The surface that the minibinder covered on its target, a DUF6879 domain-containing protein, was mostly one helical stretch. It ran from an exposed glutamate past valine, leucine and proline to a patch of alanines, with loops and part of another helix at its edges.

The target sequence was: MEEITNDEFQELLKTFKRSSIHLETRDAYGTEVELPHMAKWAAGEPDDLEWLQDWCTTVRAHVAAGRTIKRARIVSEPLSDYQRWTLTITKPIVEAGEDERFIPRRQVSELCFPGNDYYVFDDERVVFLHYSGAGLNNALTTTTNPATVEMCRKAFEQVWPLAIPLSEYKPE

The 65-residue starting binder was: MSRFSMEENKEAWAKIYPLLKRLSEENGLSQKEYGRVVFLIQEYGVRTVERFRPLFQEFLEERNQ

A model of the two together, with the target as the first chain:
């Protein structure tokens, strides 16, 4: 497995040809560029979400080209503040065409999936996201190894039928 | 679940956020640096301005090294 830069990962997000699947397994992340927006929300300040517009534009372009983007968020209930905030910011992304769904962690106790969050692009390339114990993303690794791709794809396929679309998700 | 009520978490942020925003602007923090301070507030469970001020000062001292 090779380490890649954030710029290389962002390029993959823009240039995949058919599909992107993403499994998220943490209740909170320390994505430093997002956190001021979360703090604003936590303070009760309105947010027009202009900072999401570039991603929404990318999503619309992929969907217009017939590509699929799926994101599954495994969450613990009651939701963390991070995931409560996520519910308020995800709507324009879903409206742009990303299929984003939530799964209570208790619903997947019997499933096996990789220990890291990951993407699979085009059923051909895995990117693993490595987080510190405190939730800082500190490495990205990638592989096209067919066995690794199949493992990740199959894990996502087991989770996805249990996943609840944003429009239907009512957290406990 | 939070150890404190949701109102307690909102009250803490309502007090800290205006000061954090002002100090970040005054010191020219990049978006990433600003986010790093938010991360540290969460990591250390800082819920008061009294606890926030020394955390921010420590951050500036490390930034300048």
């Amino acid at each position: 497995m090779e380490e890649i830069t954030n710029d290389e990962f962002q390029e993959l997000l823009k240039t995949f040809k058919r599909s992107s699947i993403h499994l998220e397994t943490r209740d909170a992340y320390g994505t430093e560029v997002e956190l001021p927006h979360m703090a604003k929300w936590a303070a009760g300040e309105p947010d027009d979400l202009e900072w999401l517009q570039d991603w929404c534009t990318t999503v619309r372009a992929h969907v217009a080209a017939g590509r699929t983007i799926k994101r599954a968020r495994i969450v613990s209930e009651p939701l963390s503040d991070y995931q409560r905030w996520t519910l308020t910011i995800t709507k324009p992304i879903v409206e742009a065409g990303e299929d984003e769904r939530f799964i209570p962690r208790r619903q997947v106790s019997e499933l096996c999936f990789p220990g890291n969050d990951y993407y699979v692009f085009d059923d051909e390339r895995v990117v693993f996201l490595h987080y510190s114990g405190a939730g800082l993303n500190n490495a990205l690794t990638t592989t096209t190894n067919p066995a690794t791709v199949e493992m990740c794809r199959k894990a996502f396929e087991q989770v996805w039928p249990l996943a609840i679309p944003l429009s239907e998700y009512k957290p406990e | 679940m939070s150890r404190f009520s949701m109102e307690e978490n909102k009250e803490a942020w309502a007090k800290i956020y205006p000061l954090l925003k002002r100090l970040s602007e005054e010191n020219g923090l990049s978006q990433k640096e600003y986010g790093r301070v938010v991360f540290l507030i969460q990591e250390y469970g800082v819920r008061t301005v009294e606890r926030f001020r020394p955390l921010f000062q420590e951050f500036l001292e490390e930034r300048n090294q």

All structures and binding outcomes described here came from computation, not from measurement.

The binder's first helix laid W13 and Y17 over the target's alanines, while its second ran alongside target residues E32 to A39. Each mutant was made from, and compared with, the best binder so far, called the template.

The first mutant was Q31F+F39N. Binder Q31 had hydrogen-bonded to target H37 and the V33 backbone, and binder F39 had rested against target G30, L35, A134 and L136. The mutant ranked much lower, and no reliable complex emerged. Removing hydrogen-bonding groups from a polar site and putting an amide into a nonpolar one could both have been costly.

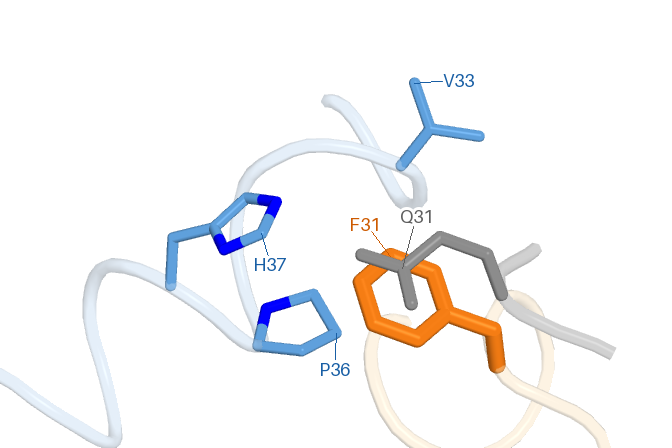
Q31F is shown with the old side chain in gray, the new one in orange, and target V33, P36 and H37 in blue. Only one of the repeated predictions is pictured each time, with dashes for its possible hydrogen bonds; the discussion ignores those that don't recur across predictions.

R36E reversed the charge of a binder residue that formed a salt bridge with target E32. Predicted binding was much weaker, with no dependable placement of the binder. An attraction had probably become a repulsion between carboxylates.

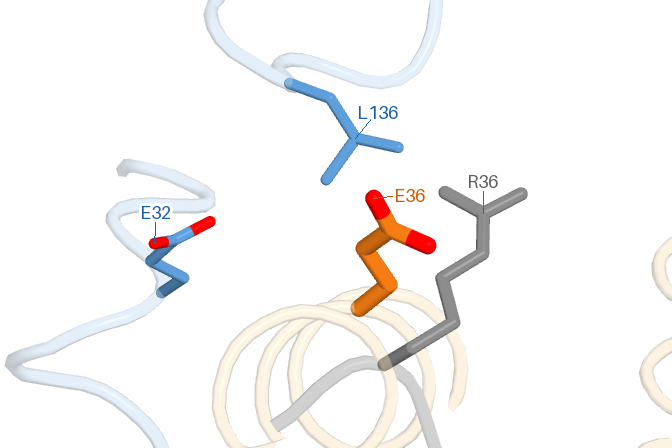
R36E is shown beside target E32 and L136.

K32E+G35E+F39W altered the second helix, where K32 lay against target E32, G35 grazed target E32, L35 and P36, and F39 met the target's leucines. It ranked far below the template and could not be docked with confidence. Two new acids near target E32 were a plausible cause, although this mutant could not separate the three effects.

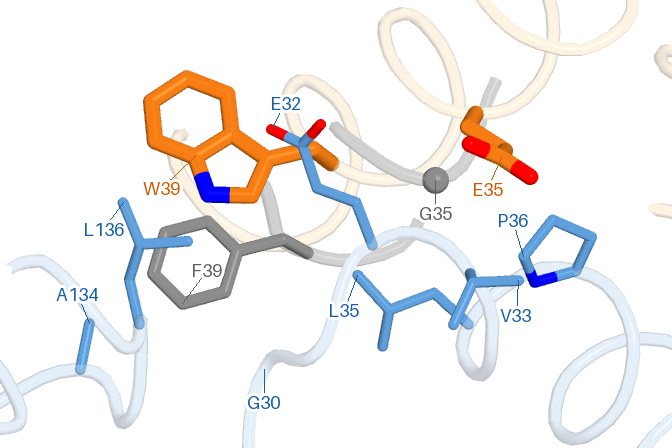
F39W and G35E appear among target G30, E32, V33, L35, P36, A134 and L136.

A14L+Y17L+F39V involved both helices. Binder A14 had only brushed target A43, Y17 had covered target A39, K40, A43 and E45, and F39 had occupied the leucine patch. This mutant was predicted to bind much more weakly, and its position was uncertain. Shrinking two aromatic residues may have cost packing, or the larger residue at 14 may have crowded the interface.

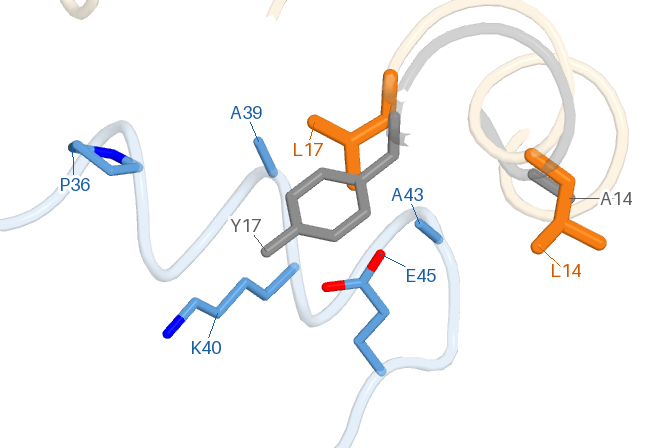
Y17L and A14L appear with target P36, A39, K40, A43 and E45.

Q42F replaced a binder glutamine that scarcely reached target L35 and M38. The mutant ranked lower. The ring did settle against target M38, while binder M6 left target R84 for A42 and D81. That rearrangement suggested that a rigid ring fitted here only by disturbing other contacts.

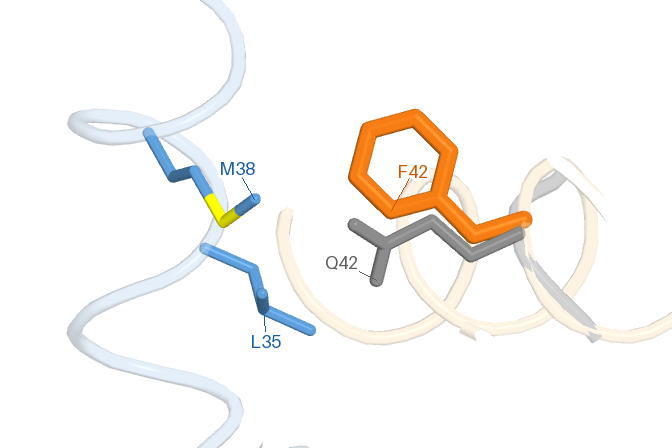
Q42F is drawn next to target L35 and M38.

K10R+E43R changed two peripheral binder residues, in light contact with target A42 and A134, respectively. The pair ranked higher and became the template. Binder R10 skimmed target A42, A43 and G44, and R43 still only grazed target A134, so contacts explained little. Added positive charge may have suited a surface bearing several acids.

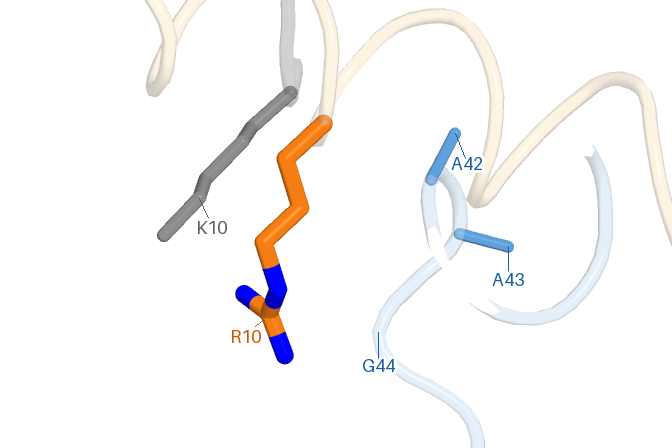
K10R is shown near target A42, A43 and G44.

Y17F+G35Y removed the hydroxyl from the binder ring lying over target A39, K40, A43 and E45, and enlarged the glycine facing target L35 and P36. The mutant ranked much lower, without a trustworthy bound structure. Tyrosine probably lacked room where the helices approached closely, though the missing hydroxyl could also have mattered.

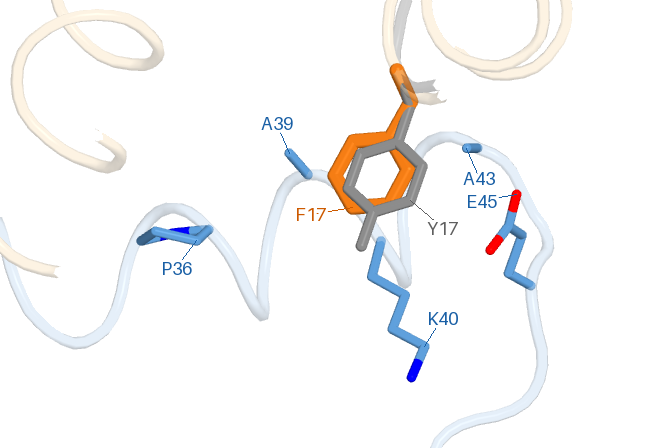
Y17F is overlaid on the template's pose, with target P36, A39, K40, A43 and E45.

Y17V alone put a short, branched side chain in place of that same ring over the target's alanines. Predicted binding weakened greatly. Valine kept target A39 and A43 but lost K40 and E45. Binder K21 gained a salt bridge to target E45, yet Q31 lost its hydrogen bond to target H37 and R36 its salt bridge to target E32. Tyrosine's reach seemed to help seat both helices.

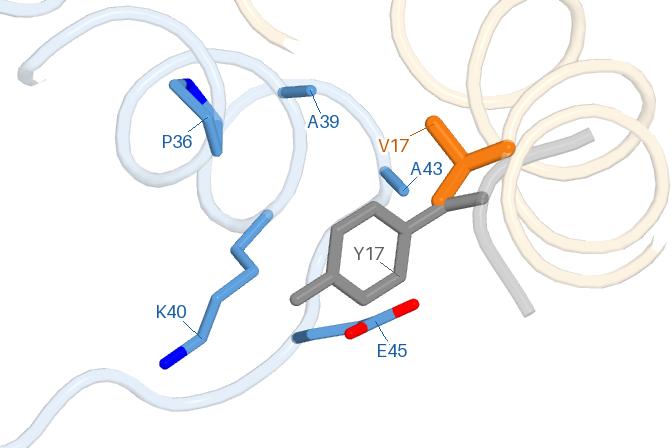
Y17V is drawn with target P36, A39, K40, A43 and E45.

F39W was next made by itself, enlarging the binder ring that touched target L35, A134 and L136. This mutant was predicted to bind more tightly and was carried forward. Tryptophan met the same residues, and binder R10 now rested on target A43. The broader ring presumably covered the nonpolar patch more fully. The earlier loss with K32E+G35E+F39W therefore pointed toward the glutamates.

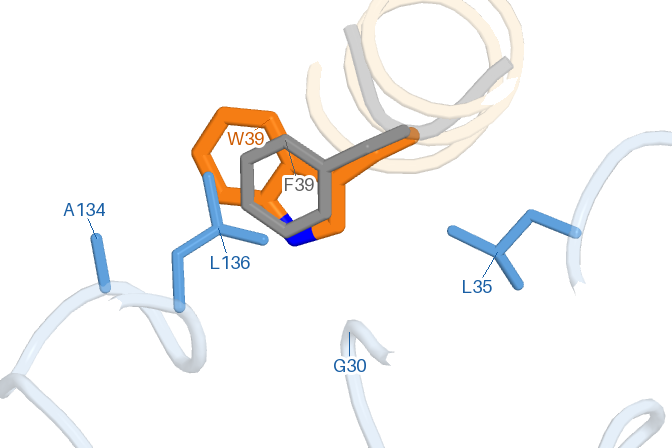
F39W appears beside target G30, L35, A134 and L136.

K32M+R36K altered both basic binder residues in contact with target E32. It ranked far lower, and the model gave no convincing complex. Lysine preserved the charge at 36, so the likely losses were arginine's reach and hydrogen-bonding geometry, the charge at 32, or both.

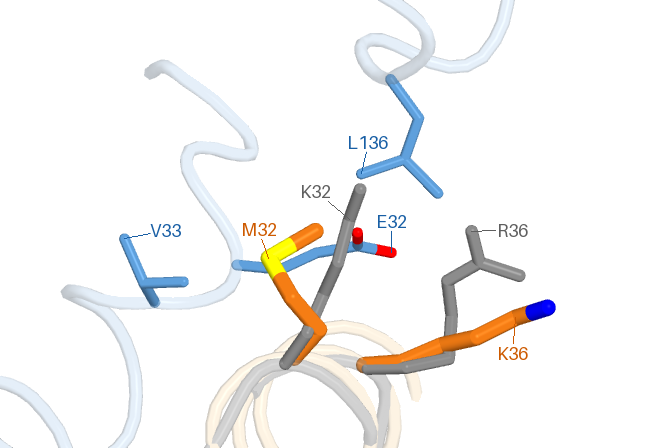
K32M and R36K are superimposed on the template's pose near target E32, V33 and L136.

K32Y+W39L exchanged the binder lysine beside target E32 and the tryptophan against target L35, A134 and L136. Much weaker binding was predicted, with no well-defined orientation. Leucine, though hydrophobic, may have been too small for the patch, but a positive charge near target E32 had also been removed.

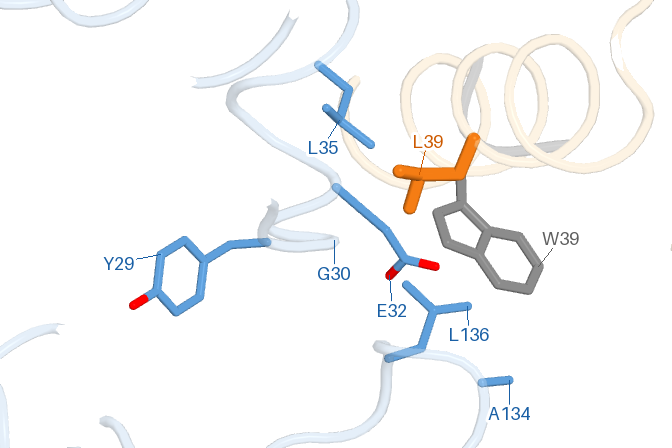
W39L is overlaid on the template's pose among target Y29, G30, E32, L35, A134 and L136.

Y34W+R43W placed tryptophans where the binder leaned on target P36 and brushed target A134. This mutant ranked below the template. Both rings packed against those respective partners, and binder W39 spread onto target A28, Y29 and G30, but R10 lost target A43 and G44. Gains along the second helix may have come at the expense of the first.

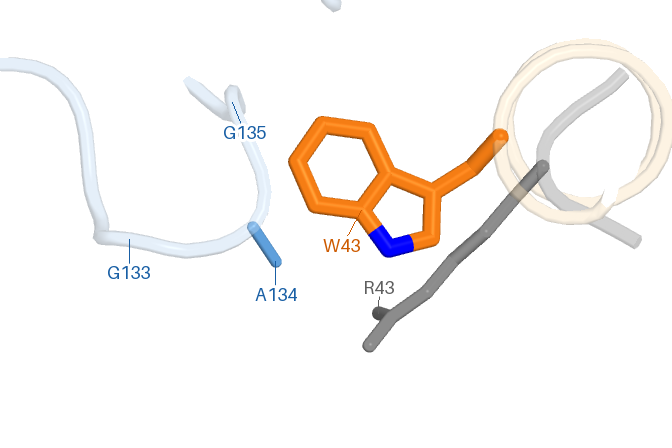
R43W is shown by target G133, A134 and G135.

M6L+W13F changed binder M6, then barely within reach of target R84, and W13, which covered target A39, A42 and A43. The result ranked much lower. Leucine contacted target W41 and R84, and phenylalanine retained the alanines, while binder R10 again lost target A43 and G44. These contacts hardly explained so large a drop, although a smaller ring might have buried less of the flat patch.

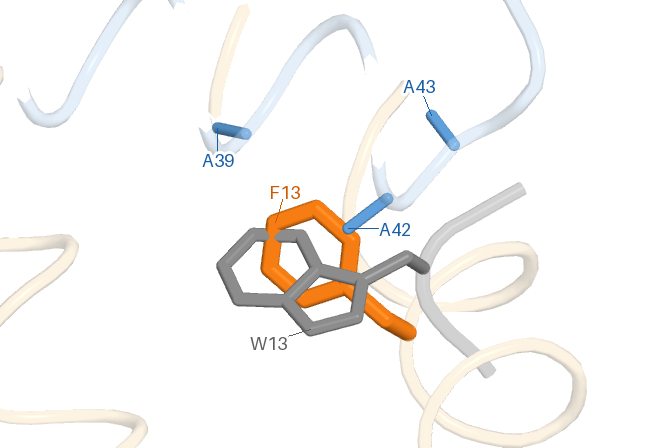
W13F is drawn over target A39, A42 and A43.

Y17F+Q31H+R36V modified the binder's tyrosine over the alanine patch, its hydrogen-bond partner for target V33 and H37, and its salt bridge to target E32. Binding was predicted to be far weaker, and no placement was reliable. Valine's inability to pair with the glutamate offered one explanation, but any of the three could have contributed.

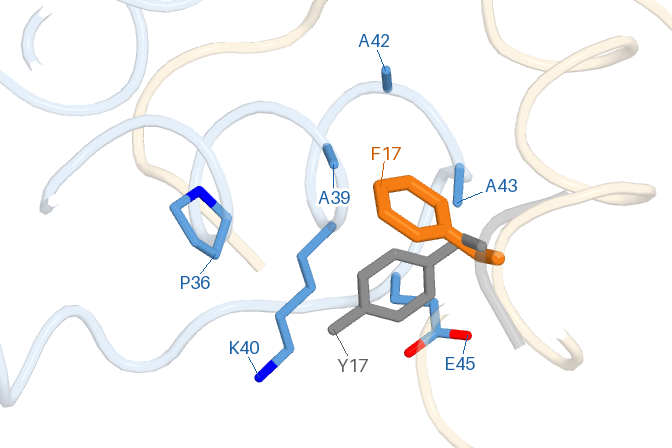
Y17F is superimposed on the template's pose beside target P36, A39, K40, A42, A43 and E45.

M6P+Q42M replaced two loosely engaged binder residues, the first near target R84 and the second near target L35 and M38. It ranked higher, and both replacements were kept. Proline packed against target R84 and methionine against target M38 and Y82, while binder W39 traded packing on target A134 for A28, Y29 and G30. Flexible methionine may have fitted where rigid phenylalanine had not, although proline could also have helped by stiffening the start of its helix.

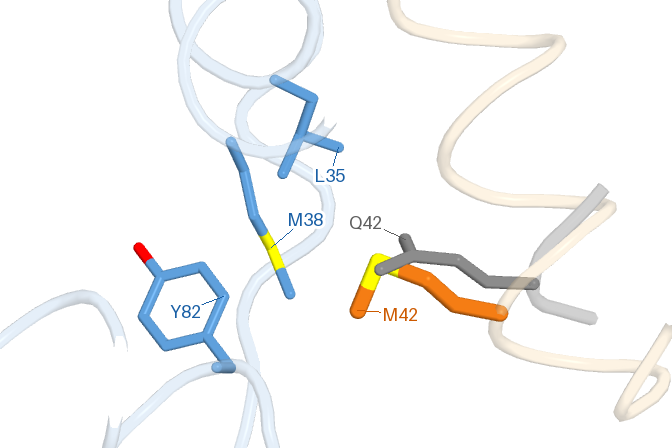
Q42M appears with target L35, M38 and Y82.

G35E by itself added an acidic side chain where the binder passed close to target E32, L35 and P36. The mutant ranked far lower and had no credible docked structure. Crowding would account for all the mutants at this position, with repulsion from target E32 a possible further penalty for glutamate.

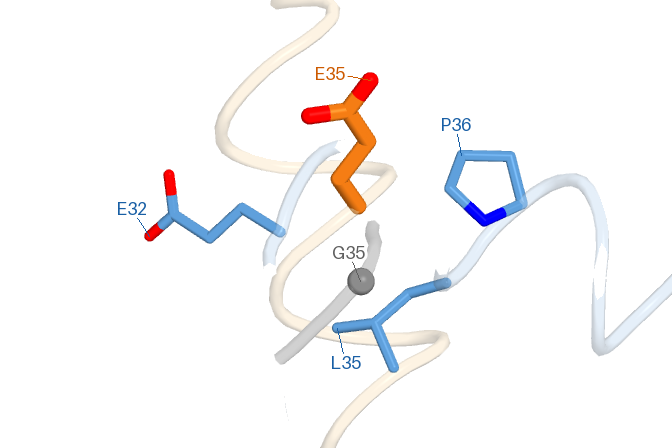
G35E is shown facing target E32, L35 and P36.

In S24T+Y34M+Y44N, only binder Y34 had had a steady partner, target P36. Tighter binding was predicted, making this the new template. Methionine stayed on target P36, and the other two positions still made no lasting contact. The contacts did not reveal which replacement helped, or why.

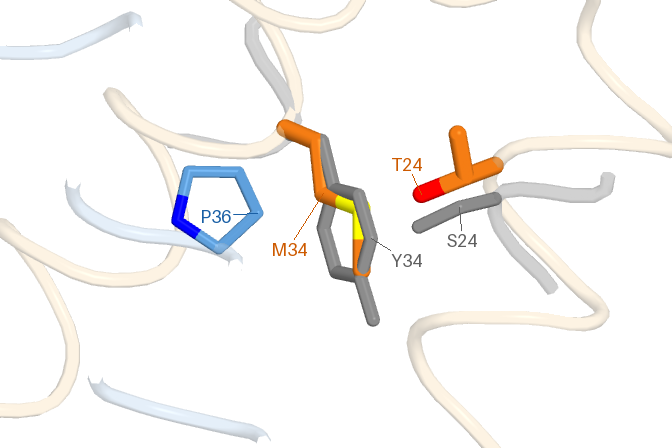
Y34M and S24T are drawn with target P36.

R36H replaced the binder arginine that paired with target E32 and lay against target L136. The mutant ranked about level with the template, which was retained. Histidine touched both residues and made a hydrogen bond in place of the salt bridge. A well-placed polar partner for the glutamate thus appeared able to substitute for a full positive charge.

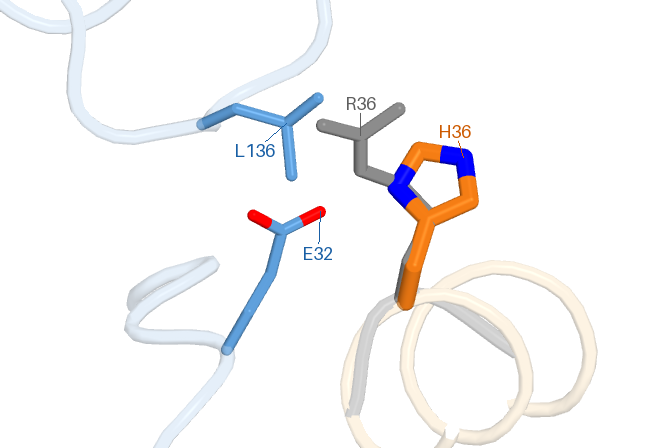
R36H appears next to target E32 and L136.

The best design carried M6P+K10R+S24T+Y34M+F39W+Q42M+E43R+Y44N. It ranked far higher than the starting binder, and its interface was modelled with confidence.

Its sequence was: MSRFSPEENREAWAKIYPLLKRLTEENGLSQKEMGRVVWLIMRNGVRTVERFRPLFQEFLEERNQ

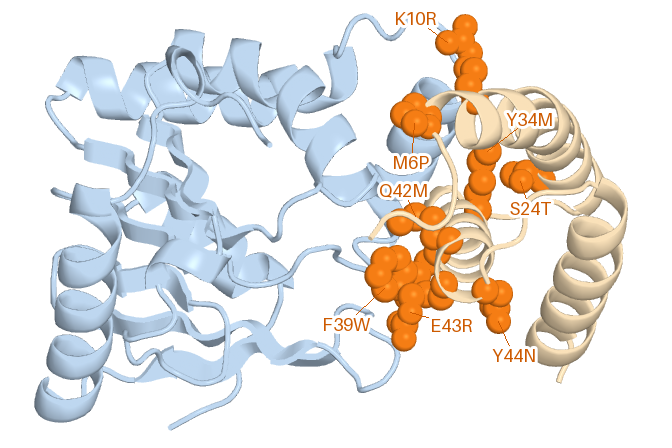
The whole final complex is shown with the target in pale blue, the binder in pale orange, and side chains that differ from the start as orange spheres.

Overall, the predictions favored broad aromatic side chains on this target's nonpolar patches: binder Y17 over the alanines, probably with W13, and W39 against target L35 and L136. Binder position 36 needed a partner for target E32, either arginine or histidine, and position 35 did best as glycine. Evidence from combined replacements also supported keeping binder K32 and the hydrogen-bonding Q31, with methionines at 34 and 42, proline at 6, and arginines at 10 and 43, which in the final model hydrogen-bonded to the target backbone at A43 and A134. The predictions disfavored acids facing target E32, bulk at binder position 35, phenylalanine at 42, and smaller side chains in place of the aromatic anchors.